Researcher: What kind of surface does this binder cover?

Modeller: A largely hydrophobic patch of helices, bordered by loops, on a STAS/SEC14 domain-containing protein from Deefgea. The binder is a nanobody. All structures and binding effects here are computed predictions, not measurements.

Researcher: The target sequence, possibly one domain of the protein, is MISISHEAKYTHAVVFEQFTLQDYKEFEDNVLYDIRFHGATRLLLDLRLMDGYTIDMALEEIRFSKQNRQNFDRVAVVSDDQWVVWSVWLNQVISESEIKVFADIVSAQQWLEDMNIAA

The starting nanobody is EVQLVESGGGLVQAGGSLRLSCAASGFTSSDYISGWYRQAPGKQRVVVASIIIGDIHVYPDSVKGRFTISRDNAKNTVYLQMNSLKPEDTAVYYCAKIRLRNLRSGHWGQGTQVTVSS

Here is the predicted structure of the unmutated complex.
């Protein structure tokens, strides 16, 4: 399940329970909206409440991230150390510079709100 | 019954290499992420290599370029090649298989000690 809100400077997504293909498609629509109206996207992806994900969601994430690689400005992933590997899907297809993993949401928000905003 | 057995740990000098093996048995046709974790004394267990969906190999920056995960599906075995070892790599290394639909309930091996002397 996913909950998405648009903040002033970034899109905030919270995943809880299973991250399904339907959830990921909703996430895609919000990212594409940001790209259309701002030229790029900044994302906070909070995975602390995620229990797992479906294989079809993971395959779609790979496809979407490859297709939109240059449109991600900053991606903050909030997760503990044991979940870092599962959140790295975005890192695989997004430029190695502008993805960061945070243990807490406040640090992630501060990094996303940095004055060096591209869009 | 699901079992994971690590081997290949030991004592090595800094700059040396080791190859760890993880033999798996009792696994059904289920979607699992395979990975290697390590735990240094007094620290939390952390990931050092993973094979995720799409045969994608993932490494944290601390080991990237030095460690390589691989697998042999015919032998149900996952490997960790560790090169250019440093004293800070000293830890118990664990093999894990984690079900995609339940990331908090993974299967772990017993661990194998790797000690890197300066």
């Amino acid at each position: 399940m996913i909950s998405i809100s648009h903040e002033a400077k970034y899109t905030h997504a919270v995943v809880f329970e299973q991250f399904t293909l339907q959830d990921y498609k909703e996430f895609e629509d919000n990212v594409l909206y940001d790209i259309r109206f701002h030229g790029a996207t900044r994302l906070l992806l909070d995975l602390r409440l995620m229990d797992g994900y479906t294989i079809d969601m993971a395959l779609e994430e790979i496809r979407f991230s490859k297709q939109n690689r240059q449109n991600f400005d900053r991606v903050a992933v909030v997760s503990d150390d044991q979940w870092v590997v599962w959140s790295v899907w975005l890192n695989q297809v997004i430029s190695e510079s502008e993805i960061k993993v945070f243990a807490d949401i406040v640090s992630a928000q501060q990094w996303l709100e940095d004055m060096n905003i591209a869009a | 019954e699901v079992q994971l057995v690590e081997s290949g740990g030991g004592l090595v000098q800094a700059g040396g290499s080791l190859r760890l093996s993880c033999a798996a048995s009792g696994f059904t046709s289920s979607d699992y992420i395979s990975g290697w974790y390590r735990q240094a004394p007094g620290k939390q267990r952390v990931v050092v290599a993973s094979i995720i969906i799409g045969d994608i190999h993932v490494y944290p920056d601390s080991v990237k370029g030095r460690f390589t995960i691989s697998r042999d599906n015919a032998k149900n075995t996952v490997y960790l090649q560790m090169n250019s070892l440093k004293p800070e790599d000293t830890a118990v290394y664990y093999c894990a298989k984690i079900r995609l639909r339940n990331l908090r309930s993974g299967h772990w091996g017993q661990g194998t000690q790797v000690t890197v002397s300066s």

Numbering runs sequentially along each chain, with no antibody scheme. Where does the nanobody sit?

Modeller: Its CDR3 follows the target loop around D51 and Y53, while CDR1, CDR2 and framework residue V47 lay hydrophobic side chains against the helices. This is our working design, and each variant is compared with the working design of the moment.

Researcher: Would I33→F with V58→S be a step backward for this binder?

Modeller: Yes, predicted binding worsens. I33 in CDR1 rests against target Y53 and W86, and V58 in CDR2 against target V88. The variant has no reliable bound structure, so its new contacts are unknown. The ring may crowd its site, or serine may give up useful packing.

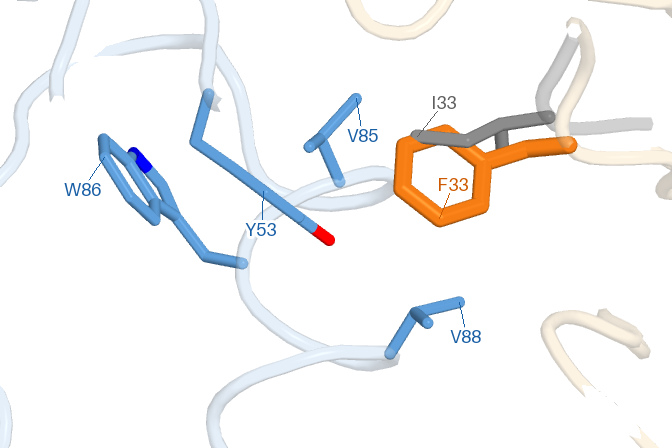
I33→F near target Y53 and W86, with the old side chain gray, the new one orange and target residues blue. Here and below, any dashes link polar atoms that lie close in one sampled model; the text follows the consensus of the predictions, so the two can differ.

Researcher: So if I introduce I53→V, I98→P and R104→Y, does binding go down?

Modeller: Yes, it is predicted to drop. Binder I53 meets target I55, A58 and L59, binder I98 meets target W86, and binder R104 forms a salt bridge with target D51. The variant's placement is uncertain. Shorter reach, a constrained backbone and a lost charge are all possible causes.

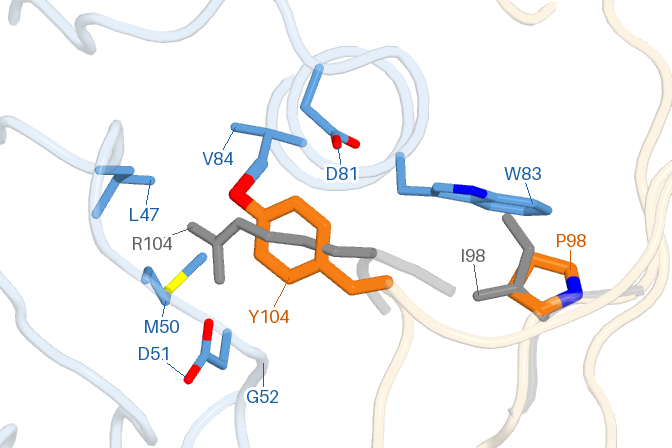
R104→Y and I98→P, with the old binder laid onto the new pose and target D51 and W83 drawn.

Researcher: Would L103→Y strengthen how the binder grips the target?

Modeller: No, it weakens the predicted grip. L103 in CDR3 makes a backbone hydrogen bond with target D51 and nestles against target G52, Y53 and W83. Tyrosine yields no dependable pose, perhaps because its long, flat ring fits that space poorly.

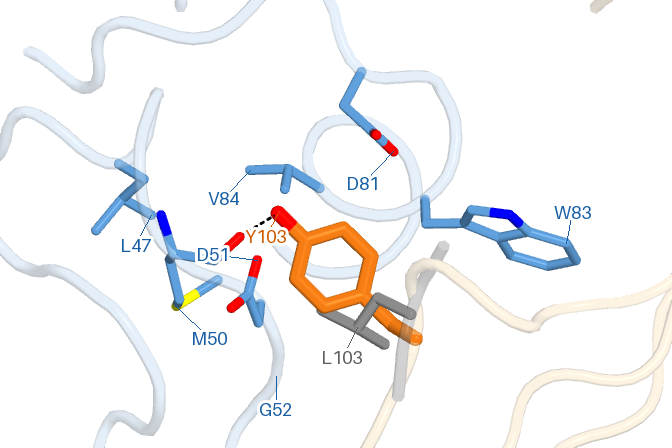
L103→Y with target D51, G52 and W83.

Researcher: Would I52→L, V58→L and L103→D together set the binder back?

Modeller: Yes, modelled binding worsens, and no clear arrangement emerges. Binder I52 normally lies against target W86 and W89. The leucines reshape hydrophobic contacts in CDR2, while aspartate brings a charge to a site beside target D51. Repulsion is plausible, though this variant cannot isolate it.

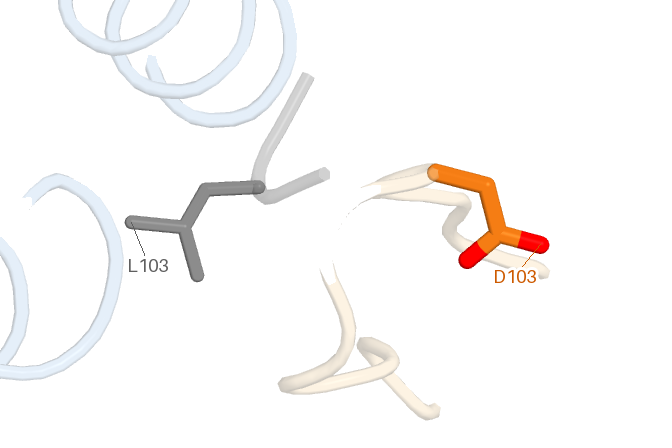
L103→D, with the old binder laid onto the new pose and no target residue close enough to draw.

Researcher: If I introduce V58→A, R101→S and L103→P, does binding fall?

Modeller: Yes, it falls in the prediction, leaving the new contacts unresolved. The binder's backbone hydrogen-bonds to target Q18 at R101 and to target D51 at L103. Proline lacks an amide hydrogen and could disrupt that stretch, but the other substitutions may contribute.

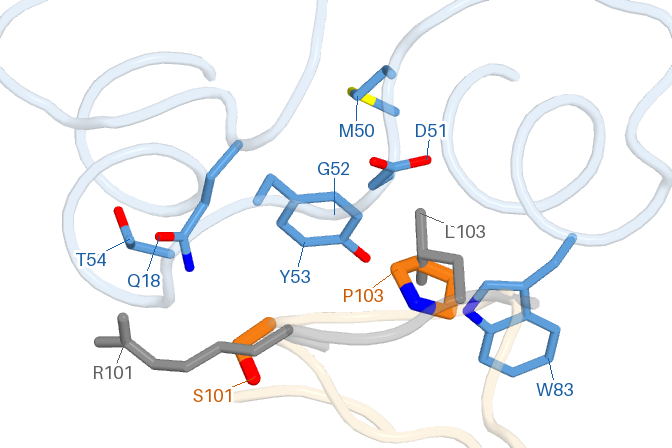
L103→P and R101→S with target Q18, D51 and Y53.

Researcher: Would S50→N, V58→I and R101→I tighten the grip?

Modeller: No, the computed grip loosens. Binder S50 only grazes target V85 and W86, and binder V58 leans on target V88. Both grow larger, while position 101, which bonds to target Q18, becomes branched near its backbone. Without a trustworthy pose, the contacts cannot say which matters.

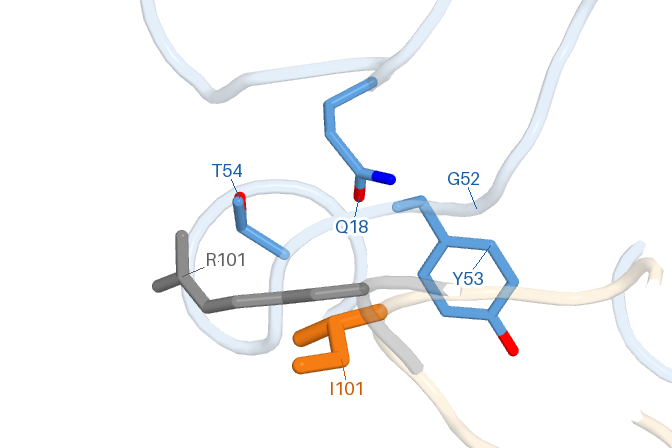
R101→I with target Q18, G52 and Y53.

Researcher: Would L100→N be a step backward?

Modeller: Yes, binding is expected to worsen. L100 in CDR3 pairs its backbone with that of target Y53 and touches target Y53 and I55. The variant cannot be placed reliably. A polar amide probably makes a poor partner for those hydrophobic neighbours.

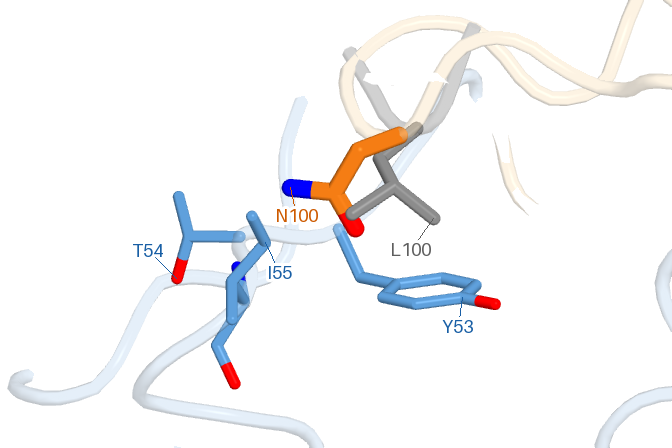
L100→N with target Y53, T54 and I55.

Researcher: And with L103→K, does binding go down?

Modeller: Yes, predicted binding drops, with no settled pose. Lysine might seem a partner for target D51, but the existing hydrogen bond there joins backbones. Leucine's packing against target Y53 and W83 probably suits the site better than a flexible, charged chain.

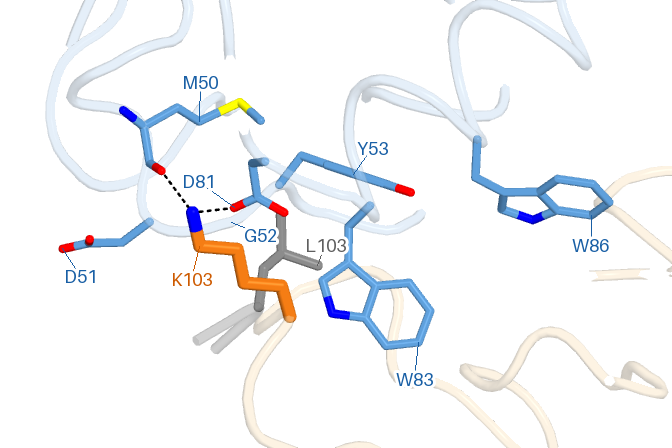
L103→K with target D51, Y53 and W83.

Researcher: Would I98→T, L100→M and R101→H strengthen the hold?

Modeller: No, the modelled hold weakens. These CDR3 residues contact target W86, Y53 and Q18 respectively, and their replacements have no dependable placement. Threonine's hydroxyl may be unwelcome against tryptophan, although its effect cannot be separated from the others.

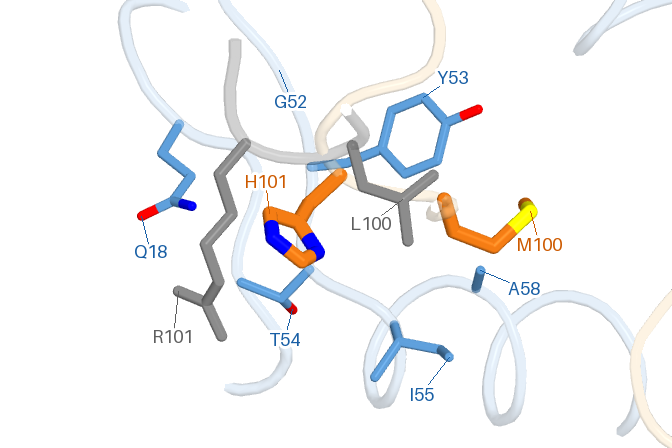
L100→M and R101→H with target Q18, Y53 and I55.

Researcher: Would R104→V be a setback?

Modeller: Yes, computed binding worsens and the pose becomes uncertain. Besides its salt bridge to target D51, binder R104 hydrogen-bonds to the backbone of target R48 and M50 and lies against target W83. Valine's side chain can make none of those polar links, which likely explains the loss.

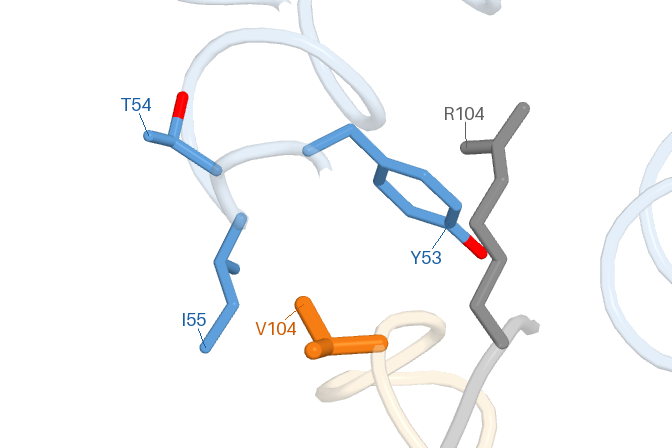
R104→V, with the old binder laid onto the new pose and target Y53, T54 and I55 drawn.

Researcher: If I introduce D31→R, I53→Y and I56→S, does binding decline?

Modeller: Yes, a decline is predicted, so the starting sequence remains the working design. Binder D31 skims target I55, binder I53 sits against that same helix, and binder I56 meets target I62. The new contacts are unclear; reversed charge, added bulk or lost packing could each be responsible.

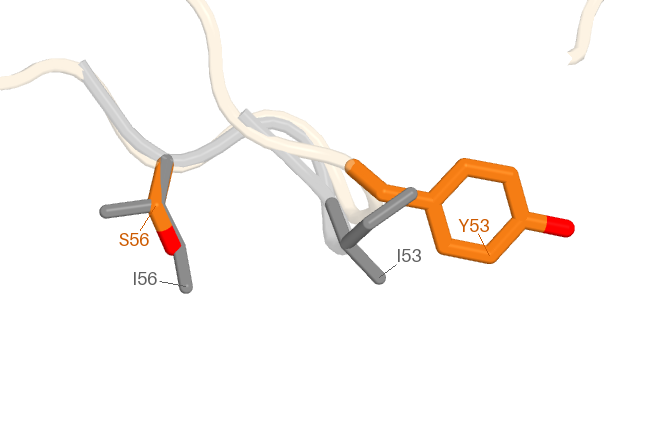
I53→Y and I56→S, with the old binder laid onto the new pose and no target residue close enough to draw.

Researcher: Would L100→V strengthen the grip?

Modeller: Yes, it greatly strengthens predicted binding, and this variant becomes the working design. Valine keeps the backbone bond and packing with target Y53 but lets go of target I55. Elsewhere, binder S50 gains a hydrogen bond to target W86 and binder A96 settles against that tryptophan, while binder I56 leaves target I62. Valine is shorter and favors an extended backbone, so it may seat the nanobody better while keeping the site hydrophobic.

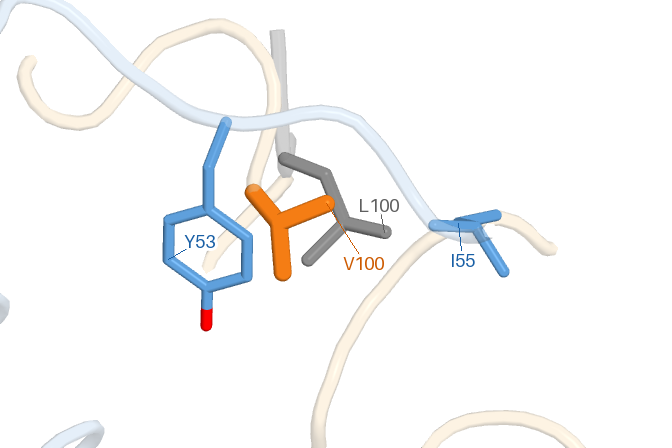
L100→V with target Y53 and I55.

Researcher: Would S50→L be a step backward from there?

Modeller: Yes, predicted binding worsens sharply, with no credible pose. S50 in CDR2 now both touches and hydrogen-bonds to target W86. Leucine removes the hydroxyl and adds bulk where there is probably little room.

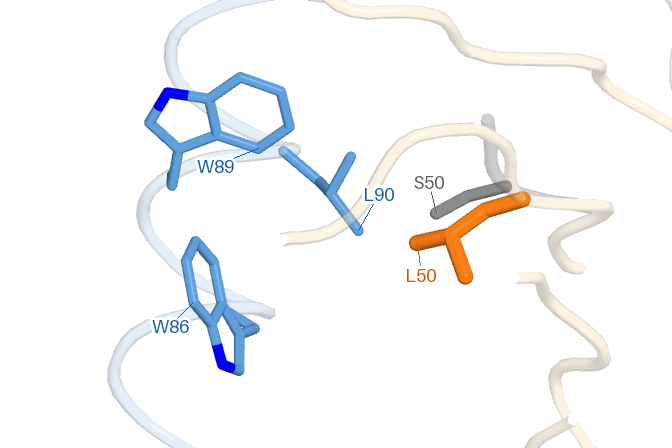
S50→L with target W86, W89 and L90.

Researcher: So if I introduce I33→P, does binding go down?

Modeller: Yes, it drops steeply in the prediction. In the working design, I33 covers target W86 and L90. Proline gives no reliable complex, possibly because it both reduces that packing and distorts the binder's strand.

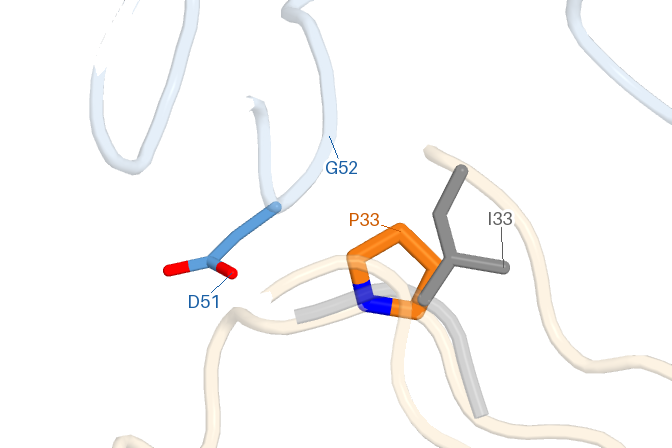
I33→P, with the old binder laid onto the new pose and target D51 and G52 drawn.

Researcher: Would S34→V with V58→A give a firmer grip?

Modeller: Yes, modelled binding strengthens, and both enter the working design. Binder position 34 only brushes target W86, before and after. Binder V58 by now contacts target W89, L90, V93 and I94, of which alanine keeps only W89. Meanwhile binder S50 gains target L90, and binder I56 gains target I94. A smaller residue may let CDR2 settle closer, though neither substitution can take sole credit.

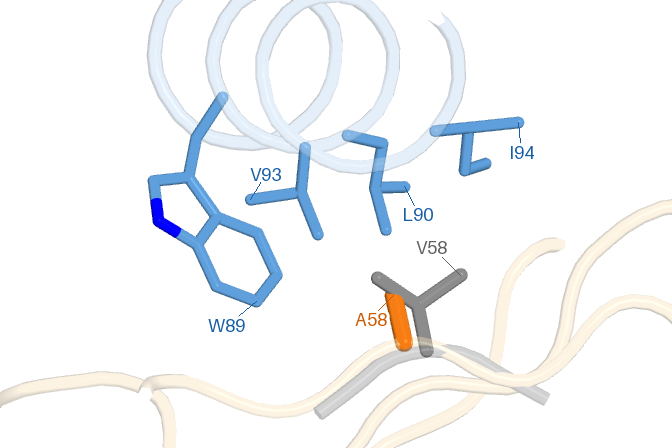
V58→A with target W89, L90, V93 and I94.

Researcher: Would G35→L, R101→F and N102→K set this binder back?

Modeller: Yes, predicted binding is far worse. Binder G35 lies at the edge of target W86, and binder N102 just reaches target D51 and G52. The backbone of binder R101 bonds to target Q18 and Y53. With the new arrangement unresolved, crowding at the tryptophan and a disturbed CDR3 are both only possibilities.

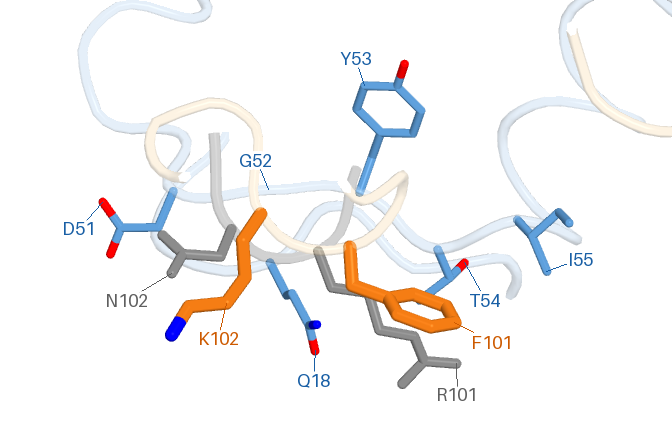
R101→F and N102→K with target Q18, D51, G52 and Y53.

Researcher: With I53→P and I98→F, does binding fall?

Modeller: Yes, computed binding falls a long way, and the pose is unreliable. Binder I53 rests on target I55 and L59, while binder I98 fits against target W83 and W86. Proline could bend CDR2, and phenylalanine could be too large beside the tryptophans.

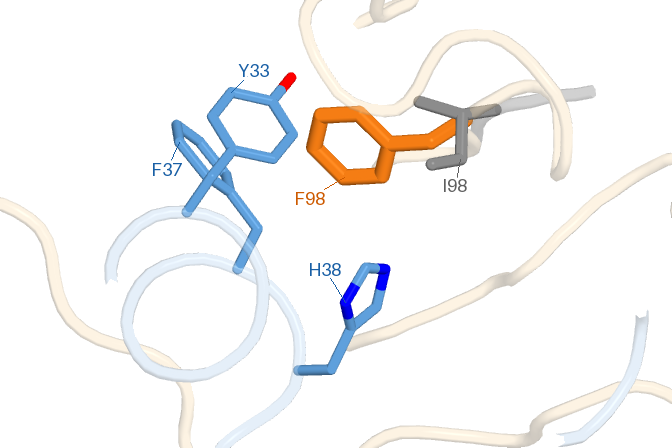
I98→F, with the old binder laid onto the new pose and target Y33, F37 and H38 drawn.

Researcher: Would I52→L and A58→S strengthen the hold?

Modeller: No, the predicted hold is much weaker, so the working design stands. Binder I52 now makes only glancing contact with target I94, and binder A58 touches target W89. The variant has no convincing placement. Serine may be too polar there, or leucine's different branching may unsettle CDR2.

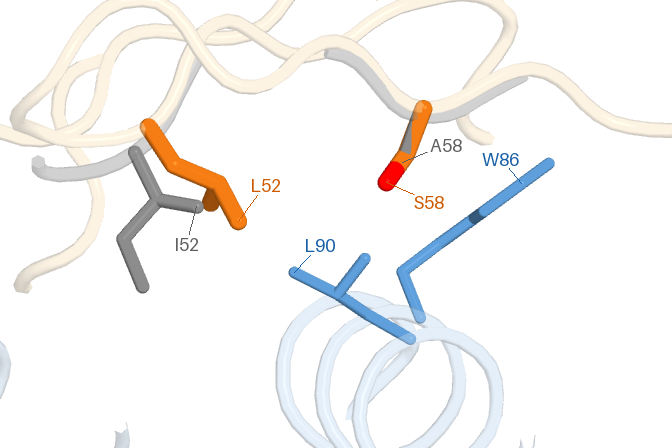
A58→S and I52→L, with the old binder laid onto the new pose and target W86 and L90 drawn.

Researcher: Would S30→D, I52→Y and R101→S be a step backward?

Modeller: No, a predicted step forward, and all are kept. Binder Y52 reaches target I62, L90 and I94, where isoleucine scarcely met I94. Binder position 30 still only grazes target I55. Binder S101 retains the backbone bond to target Q18 but loses the one to target Y53, and binder V100 loses a contact it had regained with target I55. The tyrosine's broader packing is a plausible source of the gain, but no variant isolates it.

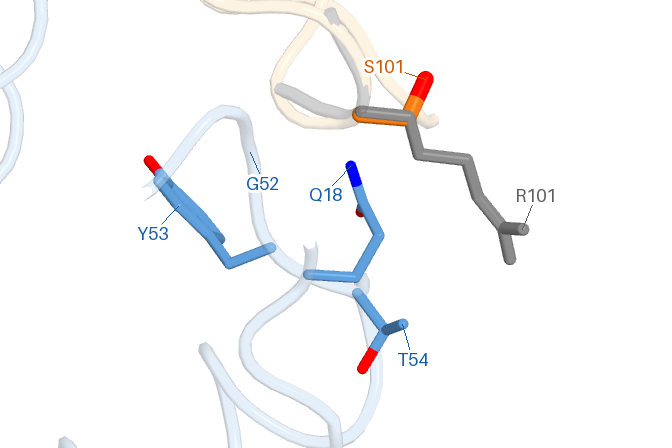
R101→S with target Q18, G52 and Y53.

Researcher: Which design ranks best overall?

Modeller: The one carrying S30→D, S34→V, I52→Y, V58→A, L100→V and R101→S. It is predicted to bind far better than the start, with a confidently modelled interface. Its sequence is EVQLVESGGGLVQAGGSLRLSCAASGFTSDDYIVGWYRQAPGKQRVVVASIYIGDIHAYPDSVKGRFTISRDNAKNTVYLQMNSLKPEDTAVYYCAKIRVSNLRSGHWGQGTQVTVSS

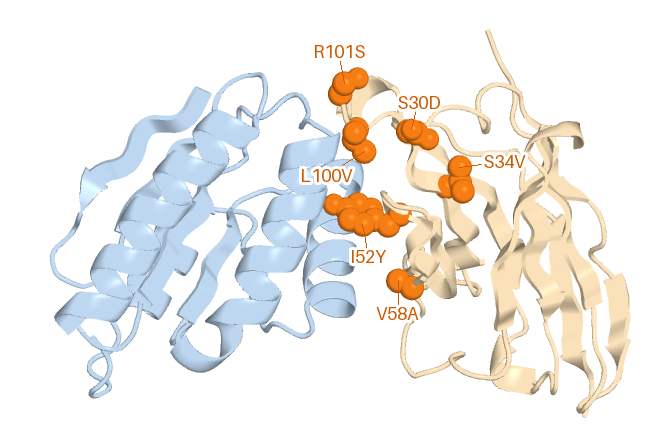
The whole final complex, with the target pale blue, the binder pale orange and side chains that differ from the start as orange spheres.

Researcher: What does this target want from a binder?

Modeller: The predictions favor closely fitted hydrophobic cover for its helices. Target W86 is central, surrounded by binder I33, Y37, V47, A96 and I98, with the small S50 supplying a hydrogen bond. Binder V47, A58 and P60 cover target W89, and framework W108 meets target Q82 and W83. The favored CDR2 has an aromatic ring at 52, isoleucines at 53 and 56, and a small nonpolar residue at 58, though that evidence comes from combined substitutions.

Along the target's loops, they favor backbone hydrogen bonds from binder V100, S101 and L103 to target Y53, Q18 and D51 respectively. The preferred side chains are compact valine at 100, leucine at 103, and arginine at 104 for its salt bridge to target D51.

Single substitutions in the binder argue against proline at 33, leucine at 50, asparagine at 100, tyrosine or lysine at 103, and valine at 104. Every variant that puts proline at a contact position also ranks lower. Avoid adding bulk merely because the surface is hydrophobic: the predictions favor side chains sized to each site, with the backbone pairing preserved.